Student: The target is a DUF7683 domain-containing protein from Chryseobacterium: MKNMEHKIRRVIEEYSIIDEFVHKDYTLNITAKEILKVLDDLILYEDDNENEIYDQYDLTKEQIEKLKPFLENTFNEDFDKYIYQLACYGEDE

The starting antibody Fv is: VH: EVQLVQSGAEVKKPGSSVKVSCKASGYTFTDYIISWVRQAPGQGLEWMGEINLASGNIYYAQKFQGRVTITADESTSTAYMELSSLRSEDTAVYYCARARRFSRIIRYWGQGTLVTVSS VL: NFMLTQPHSVSESPGKTVTISCTRSSGSISDSAVQWYQQRPGSAPTTVIYRYFFRPSGVPDRFSGSIDSSSNSASLTISGLKTEDEADYYCQSLDIDLKQYVFGGGTKLTVL

In silico complex, binder last:
Amino acid sequence: MKNMEHKIRRVIEEYSIIDEFVHKDYTLNITAKEILKVLDDLILYEDDNENEIYDQYDLTKEQIEKLKPFLENTFNEDFDKYIYQLACYGEDE
Amino acid sequence: EVQLVQSGAEVKKPGSSVKVSCKASGYTFTDYIISWVRQAPGQGLEWMGEINLASGNIYYAQKFQGRVTITADESTSTAYMELSSLRSEDTAVYYCARARRFSRIIRYWGQGTLVTVSS
Amino acid sequence: NFMLTQPHSVSESPGKTVTISCTRSSGSISDSAVQWYQQRPGSAPTTVIYRYFFRPSGVPDRFSGSIDSSSNSASLTISGLKTEDEADYYCQSLDIDLKQYVFGGGTKLTVL
């Protein structure tokens, strides 16, 4: 088992295209299984857990559109300023 | 397999410069960041700077600004760190490390290069 | 800018549990994710925890991470201590404003 069993908060992370540092995140109400179904073009890193998806992945505009129904709060993407990644955080339960 | 192989140990005189190489293999060199970290004898890890091979951006630690130059040669998948105006306190093991773009999470480290600065 | 403060050393017996703290001096520990590195004598560092909690592939599940917002700290916990865990441990975060990697001072773990 690669990681501890934590409650996972899944997010879209927003990074500045200029410096590539995180600017903001947006919570997704989505499971790993739903991610794989919705993003059928997602290729996981070899050392990731395909059932749990713990690593970070670049998102295309099309992929973000597919994830929008799962967003907790609305956001407006701005690809002129930002790059977006699927990511997750562990939470203490 | 991801590997970062660094150049061999060096002995330098004060006031000179050193250029350490870091040859990457087992991945697409231009998709990642190469970060440089040093460790003086008996001391902790100290970040020096990074080069983002995808964007071309370079950032230096404030302490080393003006003395450190980080470069890369994409054709050989090799990153370089040059430290000028060497002093005895620059004696350290110098590491390269591969960081992911954006998060800057480091998963792979080079073996280290000992640089000894003595008169 | 901020500093990350770790205890200089900790020691514990084989089979026991040790916790190493990493306290952020200004701003919130939650502002930027914390990594943990293990460095055995004479070796390069290796990553044992990333983003506060997560283990890279190949790191034993007896290594775990946590945060405590009230003390503004992150912690590395090693349960079931083995003699091979004797090493120096470093926490690390990013100063996003200054675009700097920040390392803690390091903690020497002795397994007695």

How does it sit?

Tutor: All structures and outcomes here are model predictions, untested by experiment. Numbering is sequential along each chain, and residues without a heavy-chain or light-chain label are the target's.

In CDR-H3, heavy-chain R100, R101 and R107 form salt bridges with D55, E20 and D47, while heavy-chain F102 nestles against Y15, E20, I83 and Q85. CDR-L2 covers the strand around Y89, and CDR-L3 meets the loop bearing D19 and F21.

Student: Besides pairing with D55, heavy-chain R100 lies against Y45 and hydrogen-bonds to it. With R100W, would you call the candidate a stronger or weaker binder?

Tutor: Weaker, by prediction. Tryptophan touches D55 but cannot balance its charge, and the Y45 contacts disappear.

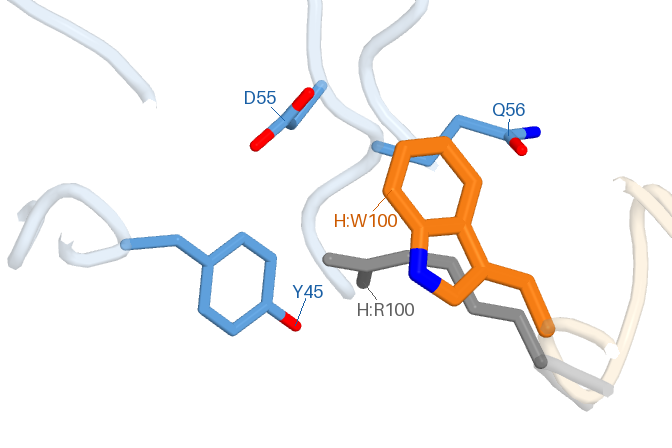
Heavy-chain R100W near Y45, D55 and Q56, with the old side chain gray, the new one orange and target residues blue. Here and below, any dashes link polar atoms that lie close in one sampled model; the text follows the consensus of the predictions, so the two can differ.

Student: Heavy-chain N52 hydrogen-bonds to E20, and heavy-chain R107 pairs with D47. Would N52T/R107K outcompete the starting design?

Tutor: Yes, it is predicted to, and both substitutions carry forward. Lysine reaches both D47 and D55. Threonine hardly meets E20, but heavy-chain S55 now bonds to it, and heavy-chain Y59 to the D19 backbone. Either substitution could account for the gain.

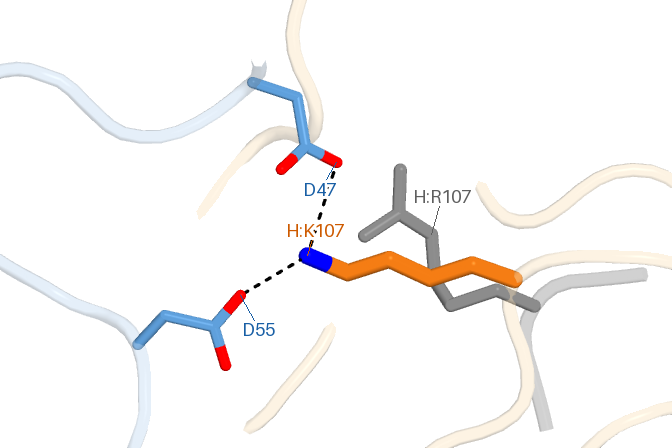
Heavy-chain R107K beside D47 and D55.

Student: Heavy-chain Y59 also rests on F21, while heavy-chain R100 holds Y45 and D55. Could you tell me whether Y59E/R100Y improves affinity?

Tutor: No, predicted affinity drops sharply. Contact with F21 and Y45 survives, but the D19 backbone bond and D55 salt bridge go. Glutamate beside an acidic loop may add repulsion, though the two effects cannot be separated.

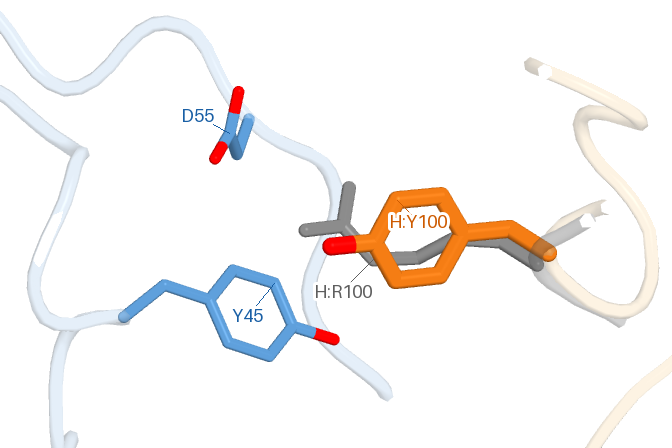
Heavy-chain R100Y beside Y45 and D55.

Student: Light-chain K99 lies along D19 and F21, forming a salt bridge with D19. Does K99V retain, exceed or fall short of the binding of the best design so far?

Tutor: It falls short in the model. Valine keeps only F21, and CDR-H2 loses its bonds to the I18 and D19 backbone. New contacts with D47 elsewhere apparently cannot compensate.

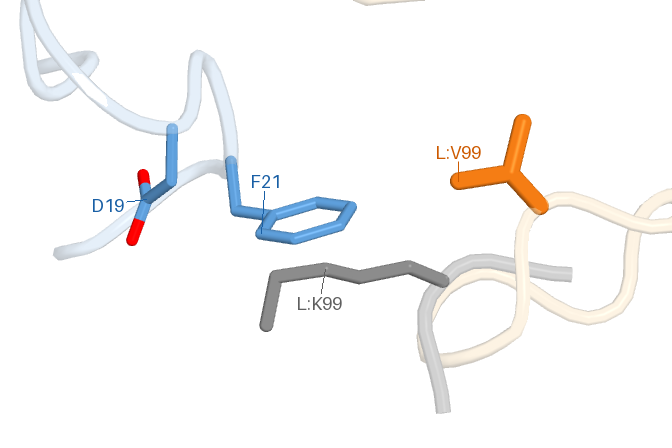
Light-chain K99V beside D19 and F21.

Student: Heavy-chain F102 sits against Y15, E20, I83 and Q85. Which way does affinity move with F102T?

Tutor: Downward, as computed. Threonine touches Y15 and hydrogen-bonds to Q85, but leaves E20 and I83, and several hydrogen bonds elsewhere vanish. It is probably too small for this site.

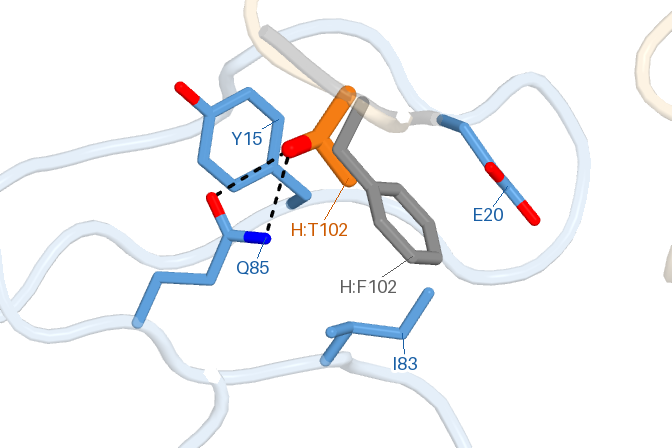
Heavy-chain F102T among Y15, E20, I83 and Q85.

Student: Heavy-chain N57 hydrogen-bonds to the I18 backbone. Would N57L help or hurt the interaction?

Tutor: It is predicted to help, and it carries forward. Leucine gives up that bond and lies across D19 and E20, while light-chain F54 gains contact with G90. Covering this loop may be worth more than an exposed hydrogen bond, which competes with water.

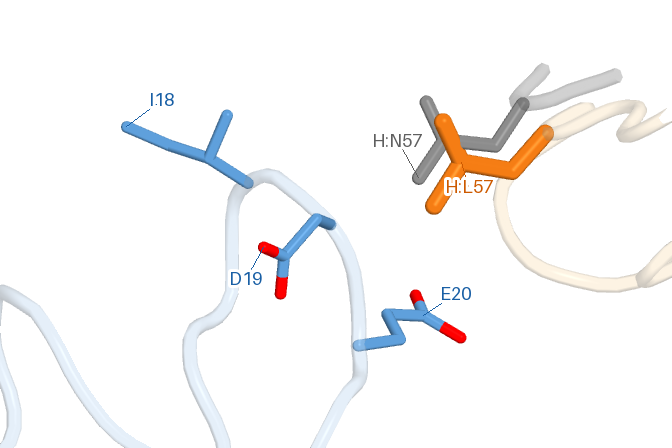
Heavy-chain N57L near I18, D19 and E20.

Student: Heavy-chain F102 keeps its usual neighbours, and light-chain F54 touches I8, Y54, C88, Y89 and G90. Would heavy-chain F102Y/light-chain F54H make a stronger or weaker binder?

Tutor: Neither; predicted binding is comparable, so the pair is not kept. Tyrosine preserves the packing except at Q85. Histidine keeps Y54 but shifts toward D47, D48 and D55, bonding to the D47 backbone. Gains and losses may cancel.

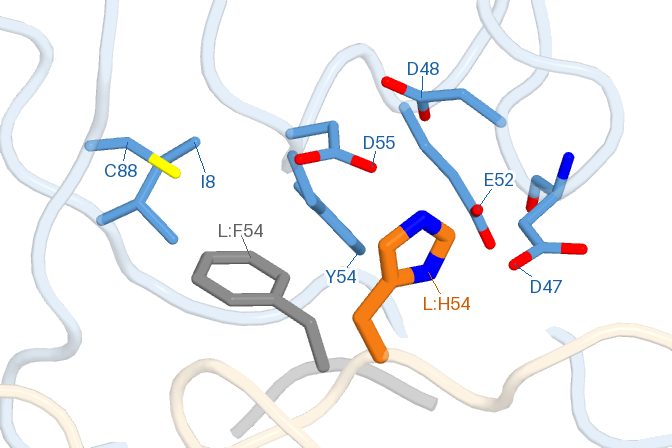
Light-chain F54H with I8, D47, D48, Y54, D55 and C88.

Student: Heavy-chain Y59 touches D19 and F21 and bonds to the D19 backbone, while heavy-chain Y108 bonds to D47. Would Y59H/Y108M outcompete the best design so far?

Tutor: No, it is expected to lose. Histidine retains only F21, and methionine finds no lasting contact. Either missing hydrogen bond could matter, as could the one lost between heavy-chain R100 and Y45.

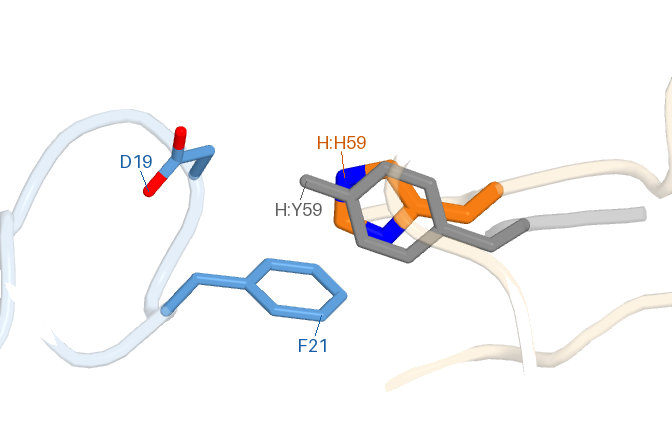
Heavy-chain Y59H beside D19 and F21.

Student: Heavy-chain R104 bonds to the E20 backbone and leans on F21. Does R104S improve affinity?

Tutor: No, computed affinity falls steeply. Serine makes no stable contact with the target, probably because it is too short to reach the loop.

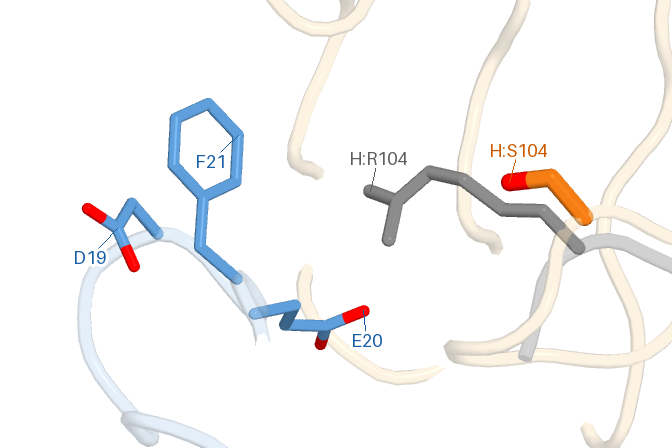
Heavy-chain R104S near D19, E20 and F21.

Student: Light-chain A33 touches Y89, and light-chain F53 touches H6 and G90. Does A33F/F53Y retain, exceed or fall short of current binding?

Tutor: It retains it, by prediction, and is not adopted. The new phenylalanine stays on Y89, and tyrosine adds M4, E91 and D92, including a backbone bond. However, light-chain R51 loses its C88 bond and Y89 packing, perhaps offsetting the wider contact.

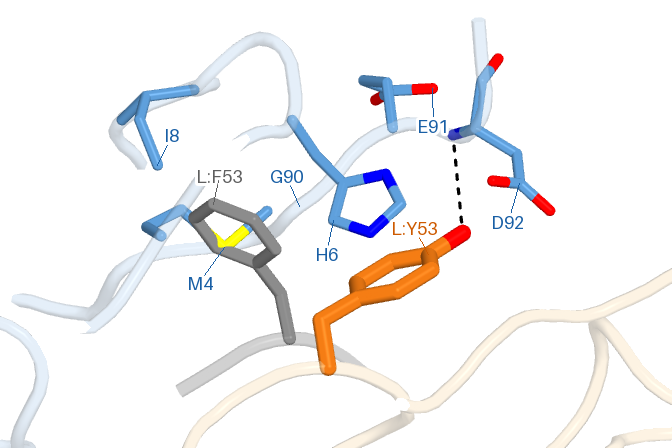
Light-chain F53Y with M4, H6, I8, G90, E91 and D92.

Student: Heavy-chain K107 pairs with D55 in the best design so far. Where does affinity move with K107H?

Tutor: Downward, in the model. Histidine only grazes D47 and D55. Shorter and mostly uncharged, it seems a poor partner for these aspartates.

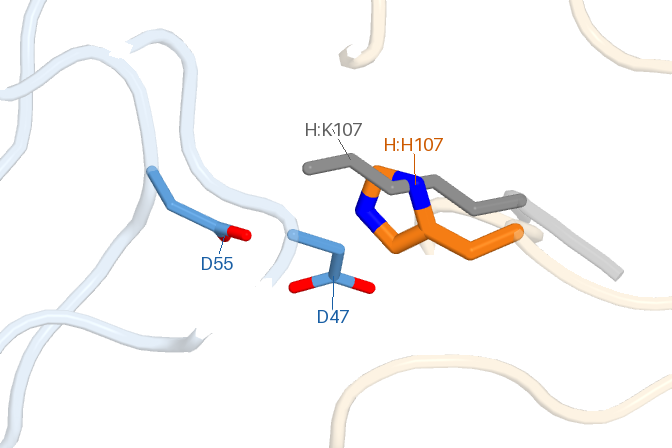
Heavy-chain K107H beside D47 and D55.

Student: Light-chain F53 still rests on H6 and G90. Would F53I help or hurt?

Tutor: Help, according to the prediction, so it carries forward. Isoleucine keeps G90 and trades H6 for M1. Light-chain I67 gains contact with G90, while heavy-chain Y108 loses its D47 bond. A smaller side chain may let the light chain settle closer, but the contacts do not clearly explain the gain.

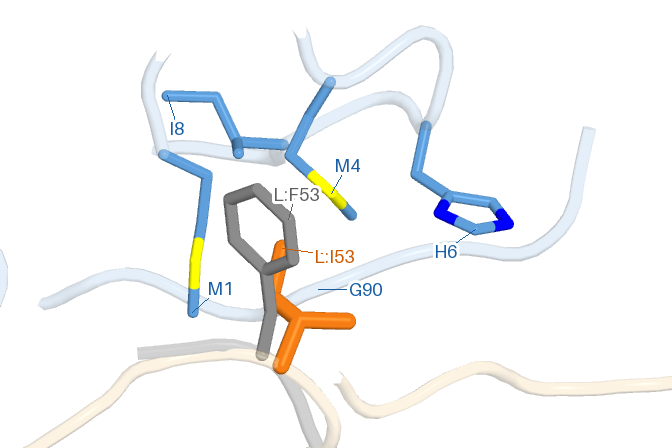
Light-chain F53I with M1, M4, H6, I8 and G90.

Student: Heavy-chain L57 covers D19 and E20. Would L57R give a stronger or weaker binder?

Tutor: Neither; modelled binding is similar, and leucine stays. Arginine touches D19 and restores the I18 backbone bond. Both pack against D19 where asparagine does not, which may be what counts.

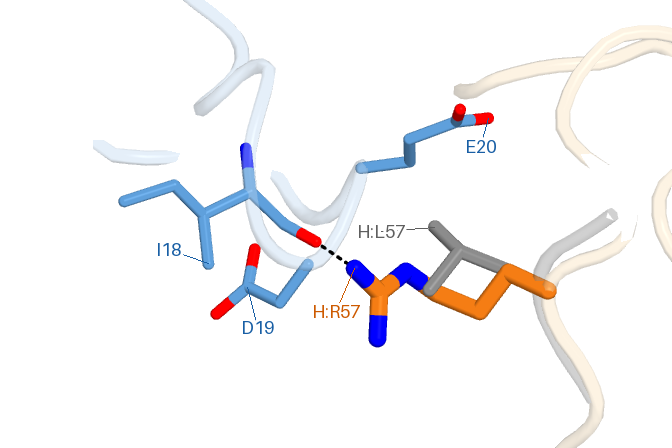
Heavy-chain L57R near I18, D19 and E20.

Student: Heavy-chain R101 forms a salt bridge with E20. Would the R101K candidate outcompete the best design so far?

Tutor: Plausibly not; they are predicted to be evenly matched, so arginine stays. Lysine loses the bridge and merely brushes Q85. Heavy-chain T52 picks up a hydrogen bond to E20, possibly compensating.

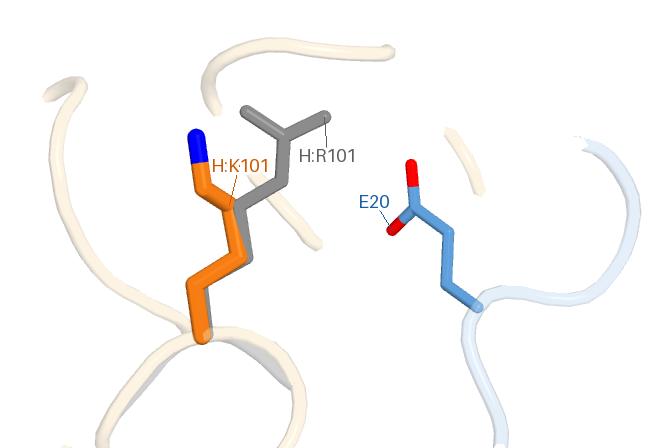
Heavy-chain R101K near E20.

Student: Light-chain R55 scarcely reaches M1. Could you tell me whether R55T improves affinity?

Tutor: No, predicted affinity is steady, and the substitution is not kept. Threonine only skims N49, suggesting that this position contributes little either way.

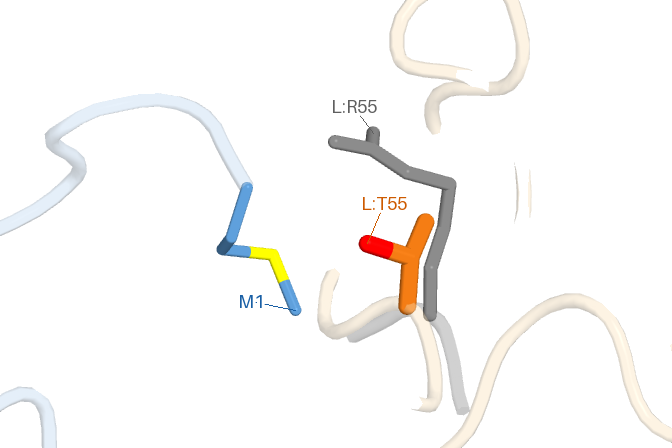
Light-chain R55T near M1.

Student: Which candidate is best overall?

Tutor: The one with heavy-chain N52T/N57L/R107K and light-chain F53I. It is predicted to bind far better than the start, with a confidently modelled interface.

Its sequence is: VH: EVQLVQSGAEVKKPGSSVKVSCKASGYTFTDYIISWVRQAPGQGLEWMGEITLASGLIYYAQKFQGRVTITADESTSTAYMELSSLRSEDTAVYYCARARRFSRIIKYWGQGTLVTVSS VL: NFMLTQPHSVSESPGKTVTISCTRSSGSISDSAVQWYQQRPGSAPTTVIYRYIFRPSGVPDRFSGSIDSSSNSASLTISGLKTEDEADYYCQSLDIDLKQYVFGGGTKLTVL

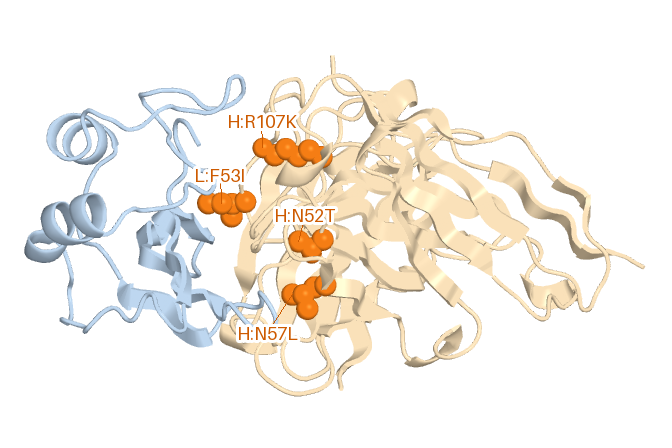
The whole final complex, with the target pale blue, the binder pale orange and side chains that differ from the start as orange spheres.

Student: What does this target want from a binder?

Tutor: The predictions favor long, positive side chains facing its acidic loops: heavy-chain R100 and K107 around D47 and D55, light-chain K99 at D19, and especially heavy-chain R104 against the E20 backbone and F21. They also favor an aromatic ring at heavy-chain 102, leucine or arginine at heavy-chain 57, and isoleucine at light-chain 53 beside G90. Heavy-chain Y59 looks worth keeping, though it is only replaced alongside other substitutions. Heavy-chain 101 tolerates lysine, and light-chain 55 tolerates threonine.

They argue against neutral replacements for those positive anchors, a small residue at heavy-chain 102 and, more tentatively, added negative charge near D19 and E20.